User: What surface does this minibinder cover on its target, a DUF6165 family protein from Rhodoblastus?

Target: MEARALRLPTAAPGDAFAVTIPVSVGELIDKITILSLKTQRVRNVQKRLMAAQELALLHEAVGPMRAADATGEIAALAARLEVVNGALWDVEDSLRAMERAGDFGAGFVEAARKVYRFNNERARLKNAVNAAVGCVLMEVKEHPDY

Starting binder: MRAKVKSLIQRMKAVLKHPEVYKMVKVLDKMVDDPELDNQDLIAILNFIINVVLPTAVKKGDYGGVDEYREEAKELIKQLEAL

Predicted complex (target, then binder):
């Protein structure tokens, strides 16, 4: 694979062992949207602070890609991905509440089907980000073919 | 006490410019608006400022007011612990 992959920073300070791996930009954007939701929705203050620290690191790491997003296509896809992940968050909460109540009727089934549909859309958006970054990055950094 | 913590965060938000630092400060600014935060939550936020935000600012070369903010955060922790 000759496609460029962003390298995420290692885990937060205090970890005894961390590694660096290449990840797709779509995976990175997906993680950023999830961390953003955690900073807003998680009740536990320590977990929100941990999410805020990681979000800040990843935000810095994607800076060059955001600057290269001249058409705003990647930003628009990221915004849609955040909406889908927010909807998944809400549906998963509903499923957990219905599970605790023993409510496996039509509402549970509808919610379970929404999880499937939203995860399909999430995957599609991640793939669209990867495709858009490939085109944008290749045009900016393409080397002569000889 | 929450108002004093909010005031510190807002002054940090106005001064600290580096994107990584500013992003964390924006999150803290929203968090501290929650009226249900207890004193331990406020201490956790202040410790995060002292141990994460301000050291990151120094590492990134964003030095404005860091020493003053650190000392104010320490003083607010003392006040919160003195219940």
């Amino acid at each position: 694979m000759e496609a460029r992959a962003l390298r995420l920073p290692t885990a937060a300070p205090g970890d005894a062992f961390a590694v660096t791996i290449p990840v797709s930009v779509g995976e990175l954007i997906d993680k950023i949207t999830i961390l953003s939701l955690k900073t807003q929705r998680v009740r536990n203050v320590q977990k929100r602070l941990m999410a805020a620290q990681e979000l800040a690191l990843l935000h810095e790491a994607v800076g060059p890609m955001r600057a290269a997003d001249a058409t705003g296509e990647i930003a628009a896809l990221a915004a849609r991905l955040e909406v889908v992940n927010g909807a998944l968050w809400d549906v998963e909460d509903s499923l957990r509440a219905m599970e605790r109540a023993g409510d496996f009727g039509a509402g549970f089934v509808e919610a379970a089907r929404k999880v499937y549909r939203f995860n399909n859309e999430r995957a599609r958006l991640k793939n669209a980000v990867n495709a858009a970054v490939g085109c944008v990055l290749m045009e900016v950094k393409e080397h002569p073919d000889y | 006490m929450r108002a004093k913590v909010k005031s510190l965060i807002q002054r940090m938000k106005a001064v600290l410019k580096h994107p990584e630092v500013y992003k964390m400060v924006k999150v803290l600014d929203k968090m501290v608006d929650d009226p249900e935060l207890d004193n331990q939550d406020l201490i956790a936020i202040l410790n995060f400022i002292i141990n994460v935000v301000l050291p990151t600012a120094v590492k990134k070369g964003d030095y404005g007011g860091v020493d003053e903010y650190r000392e104010e955060a320490k003083e607010l922790i003392k006040q919160l612990e003195a219940l």

Advisor: It covers a helical patch where the target's nonpolar V45, L49, A52, L55, A56 and L57 lie among polar T39, R48, Q53, H59 and E60. The binder's second helix meets it with positions 20, 23, 24, 27 and 31, and its third with 41, 48 and 52. All structures and outcomes here are computed, with nothing measured in an assay.

User: What does K23→M/D41→M do?

Advisor: Predicted affinity increases, and this candidate becomes the baseline. M23 keeps lysine's contacts with target L55, A56 and H59, while M41 still touches target V45. Uncharged chains may suit these largely nonpolar neighbours, though either mutation could be responsible.

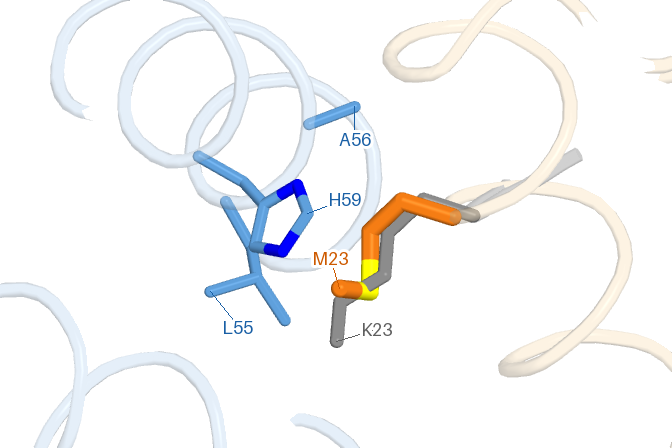
K23→M beside target L55, A56 and H59, with the old side chain gray, the new orange and target residues blue. The close-ups each come from a single predicted structure, whose polar contacts are dashed; the text counts only contacts that most of the models share.

User: And D34→W/F48→E?

Advisor: The pair is predicted to weaken binding greatly, and no reliable pose emerges. The binder's loop residue D34 had a salt bridge to target R48, and F48 lay against target L49 and Q53. Losing either could matter.

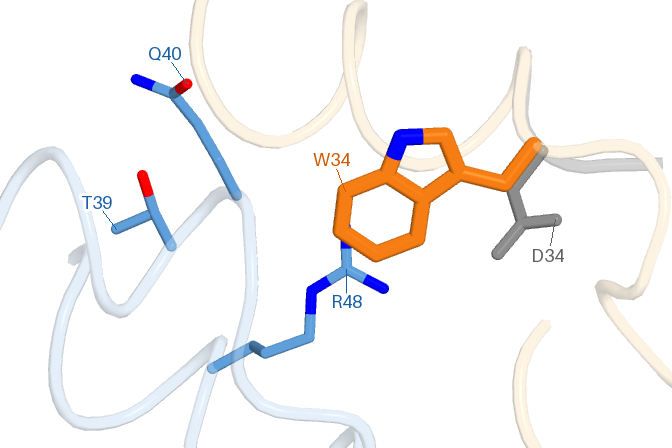
D34→W, overlaid on the earlier pose, near target T39, Q40 and R48.

User: What about M23→F?

Advisor: It ranks lower. The ring keeps target L55 and H59 but loses A56, suggesting that flexible methionine fits this surface better.

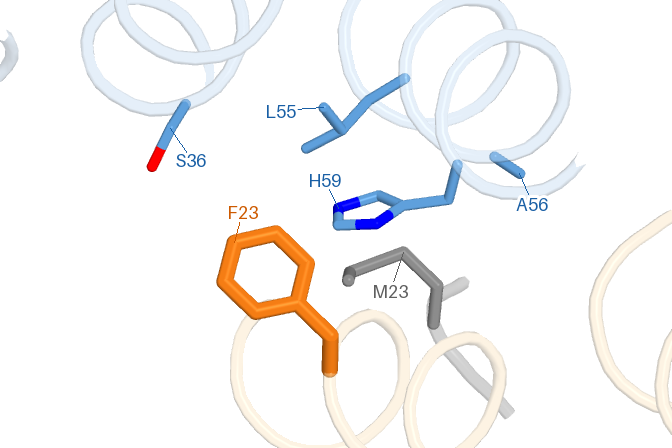
M23→F with target L55, A56 and H59.

User: How does V27→I/F48→L fare?

Advisor: Predicted affinity decreases. I27 keeps target T39 but loses A52, and L48 keeps target Q53 but loses L49. The binder shifts, gaining contacts at target V45 and Q46 while its E20 leaves target A56 and L57.

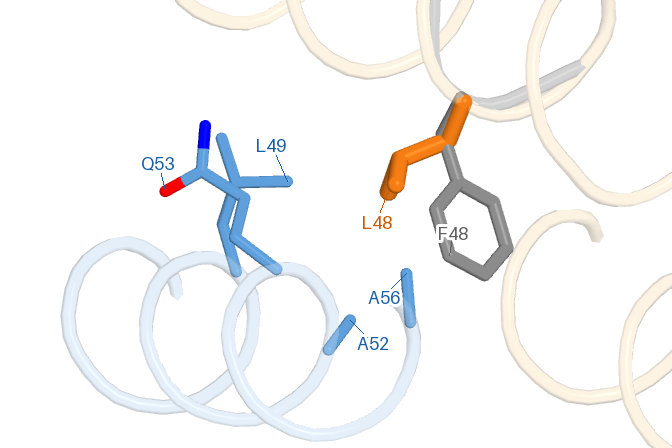
F48→L near target L49 and Q53, with the old binder overlaid on the new pose.

User: And V27→Y alone?

Advisor: It ranks far lower. Tyrosine trades target T39 and A52 for L55, which binder M23 no longer touches. The ring is probably too large for valine's place.

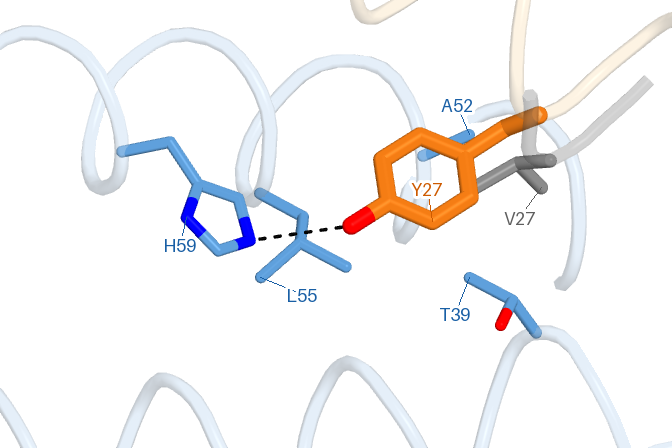
V27→Y among target T39, A52 and L55.

User: What happens with H18→K/V52→G?

Advisor: It is predicted to diminish binding. The binder's loop residue H18 grazed target E60, and V52 rested on target Q53. Neither replacement holds a contact, and glycine may also loosen the helix.

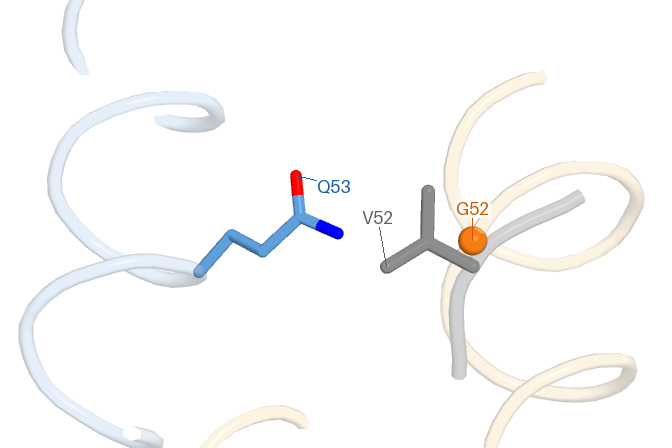
V52→G beside target Q53.

User: What about M24→R?

Advisor: Predicted affinity decreases sharply, with no dependable pose. Methionine sat against target Q53 and A56, where a bulky charged group is probably hard to bury.

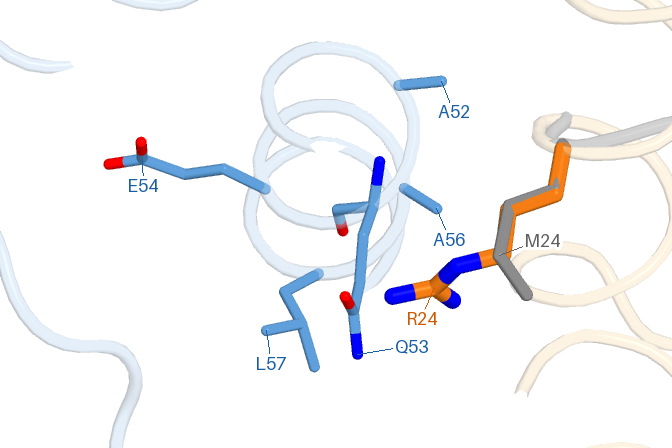
M24→R, overlaid on the earlier pose, near target Q53 and A56.

User: And V52→K/K60→L?

Advisor: This candidate ranks lower. K52 still reaches target Q53, but leucine removes the salt bridge between K60, on the binder's third helix, and target E60. That loss is a plausible cause.

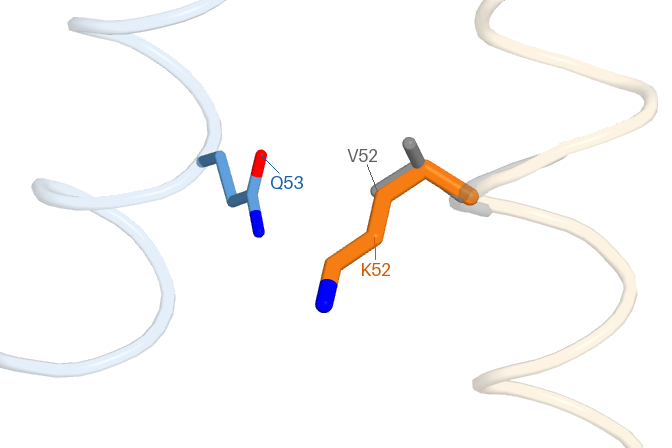
V52→K beside target Q53.

User: How about M24→L/V52→T?

Advisor: The pair is predicted to weaken binding. Both positions lose target Q53. L24 retains target A56, but binder M23 lets go of it, so even similar side chains seem to disturb the fit.

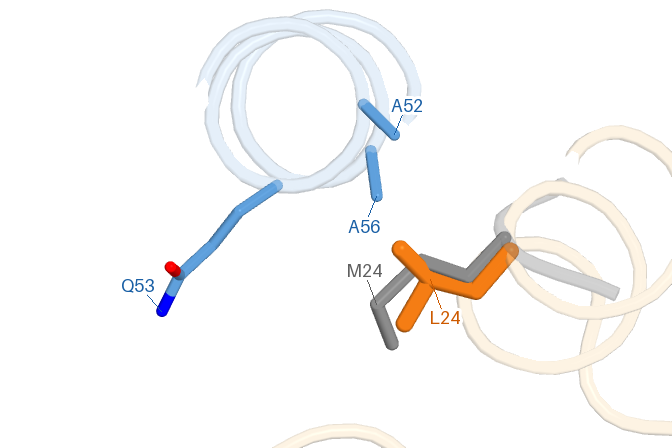
M24→L with target A52, Q53 and A56.

User: What does E20→R do?

Advisor: It is predicted to strengthen binding and joins the baseline. Arginine keeps the contacts with target A56, L57 and E60, and forms a salt bridge to E60 where two negative charges had been close. Turning repulsion into attraction likely explains the gain.

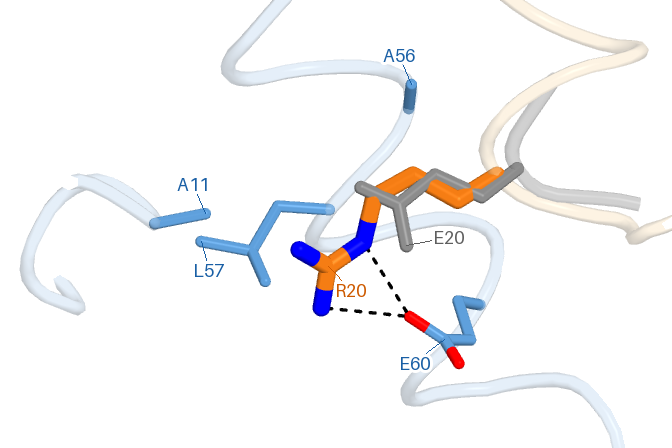
E20→R with target A56, L57 and E60.

User: And M31→H/A44→R?

Advisor: It ranks far below the new baseline. M31 lay on target R48 and L49; histidine hydrogen-bonds to R48 and touches target V45 but leaves L49. Third-helix R44 only grazes target Q53, and the pose shifts. The new hydrogen bond apparently cannot offset the disruption.

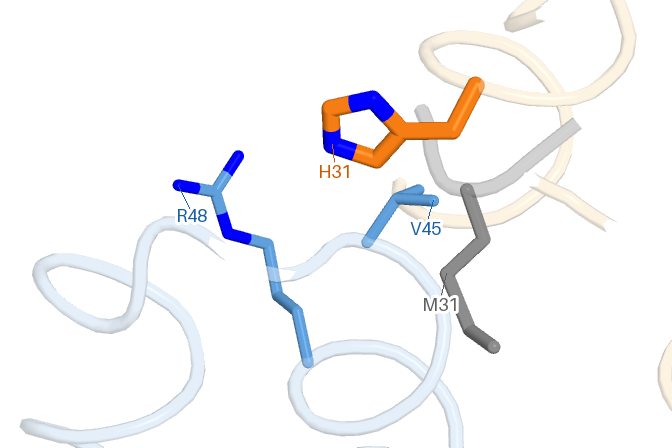
M31→H near target V45 and R48, with the old binder overlaid on the new pose.

User: What about M24→Q/K59→R?

Advisor: Predicted affinity decreases. Q24 keeps target A56 but loses Q53, while third-helix position 59 has no stable contact either way. That points tentatively to the loss of methionine.

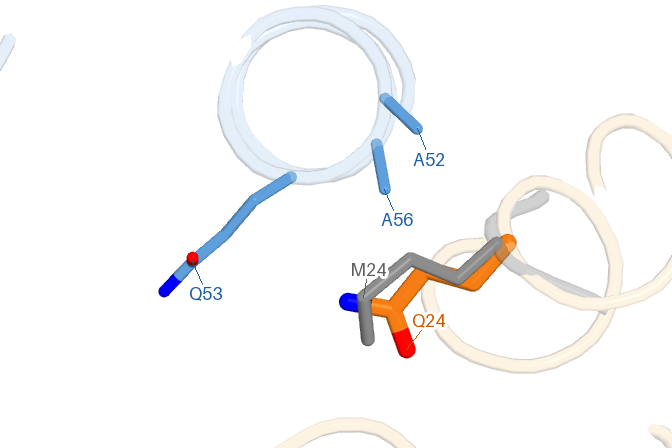
M24→Q with target A52, Q53 and A56.

User: How does V52→L/K60→Y do?

Advisor: It is predicted to diminish binding greatly. L52 still meets target Q53, but tyrosine gives up the salt bridge to target E60. Binder H18 also loses E60, and binder M24 loses Q53, so the cost may be spread out.

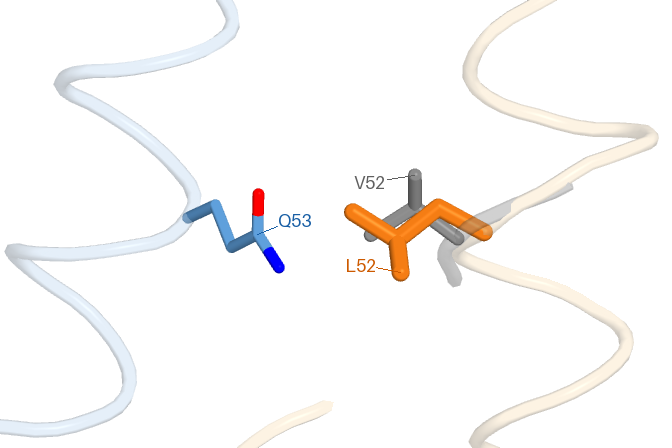
V52→L beside target Q53.

User: And M41→D/I50→V?

Advisor: This is predicted to boost binding, and both mutations enter the baseline. The restored aspartate touches target V45 as methionine did, and third-helix position 50 has no stable target contact before or after. The contacts do not explain the gain.

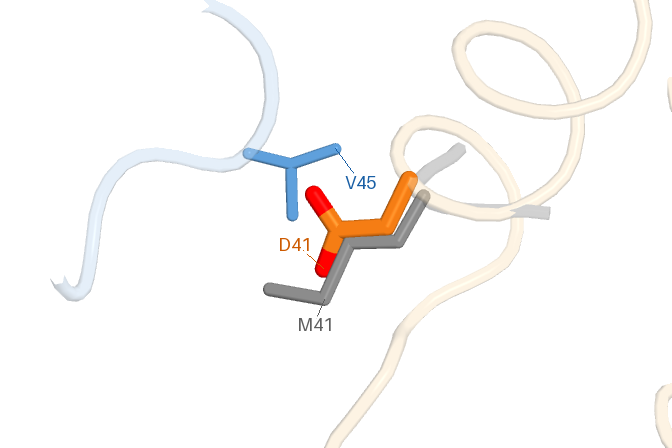
M41→D beside target V45.

User: What happens with M23→I/V27→T?

Advisor: It ranks lower. I23 still touches target L55, A56 and H59, and T27 still touches target T39 and A52. Binder D34 gains a salt bridge to target R48 while binder H18 loses target E60, leaving no clear explanation.

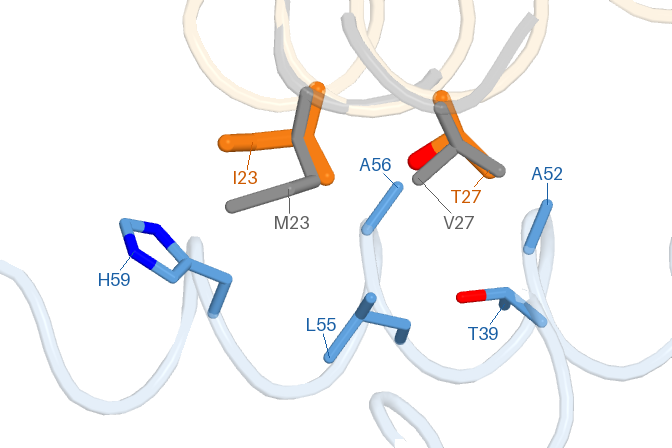
M23→I/V27→T with target T39, A52, L55, A56 and H59.

User: And R20→V/I45→V?

Advisor: Predicted affinity decreases steeply. Short, neutral V20 loses target L57 and the salt bridge to target E60, probably the main cost. The binder's third-helix position 45 only grazes target V45 and L49 in either form.

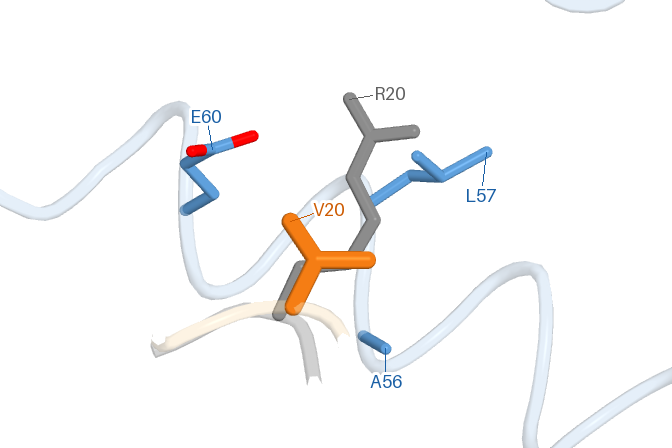
R20→V with target A56, L57 and E60.

User: What about P19→T/V52→H?

Advisor: It is predicted to weaken binding. Second-helix position 19 goes from grazing target H59 to resting on target E60, and H52 replaces valine's packing against target Q53 with a hydrogen bond. These polar groups may not repay the cost of shedding water.

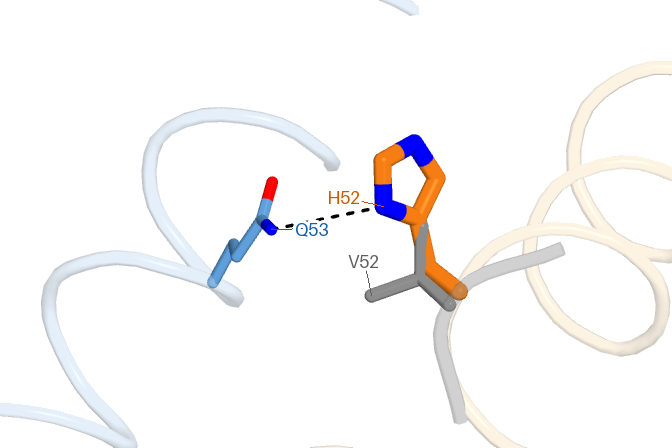
V52→H beside target Q53.

User: How does R20→P/M23→R fare?

Advisor: It ranks much lower. Proline loses the salt bridge to target E60 and hardly reaches the surface. R23 hydrogen-bonds to target H59 but leaves L55 and A56, and sits near target R66, which may repel it.

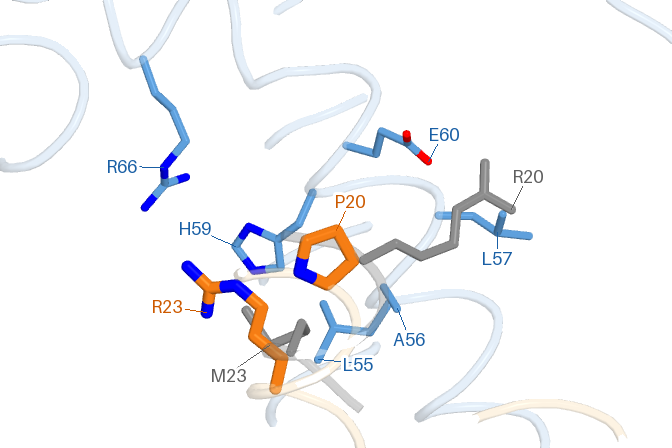
R20→P/M23→R with target L55, A56, H59, E60 and R66.

User: And R20→Y/V52→Y?

Advisor: Predicted affinity decreases greatly. Y20 still covers target A56, L57 and E60, and Y52 meets target Q53, but position 20's salt bridge disappears and binder M24 loses Q53. Covering the same residues seems insufficient.

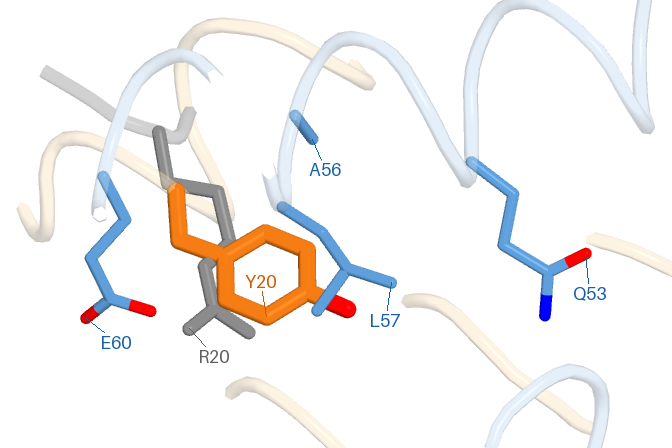
R20→Y with target A56, L57 and E60.

User: Which design ranks highest overall?

Advisor: The baseline carrying E20→R/K23→M/I50→V, with position 41 back to aspartate. It ranks far higher than the start, and its interface is predicted with confidence.

Final binder: MRAKVKSLIQRMKAVLKHPRVYMMVKVLDKMVDDPELDNQDLIAILNFIVNVVLPTAVKKGDYGGVDEYREEAKELIKQLEAL

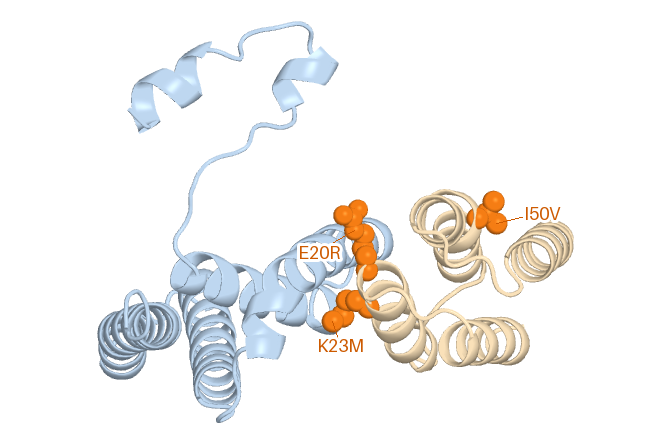
The final complex, with the target pale blue, the binder pale orange and side chains that differ from the start as orange spheres.

User: What does this target want from a binder?

Advisor: The predictions favor positive charge around target E60, supplied by binder R20 and K60, with only R20 supported by a single mutation. Along the second helix they favor nonpolar side chains that fit: flexible methionines at 23 and 24 around target A56, a small valine at 27 against target T39 and A52, and methionine at 31 over target R48 and L49. Binder F48 and V52 complete the cover of target L49 and Q53, though the evidence for 31, 48 and 52 comes only from paired mutations. Position 41 need not be nonpolar.

They disfavor negative charge at 20, aromatic rings at 23 or 27, arginine at 24, and candidates that give up nonpolar packing for a hydrogen bond or drop either salt bridge to target E60.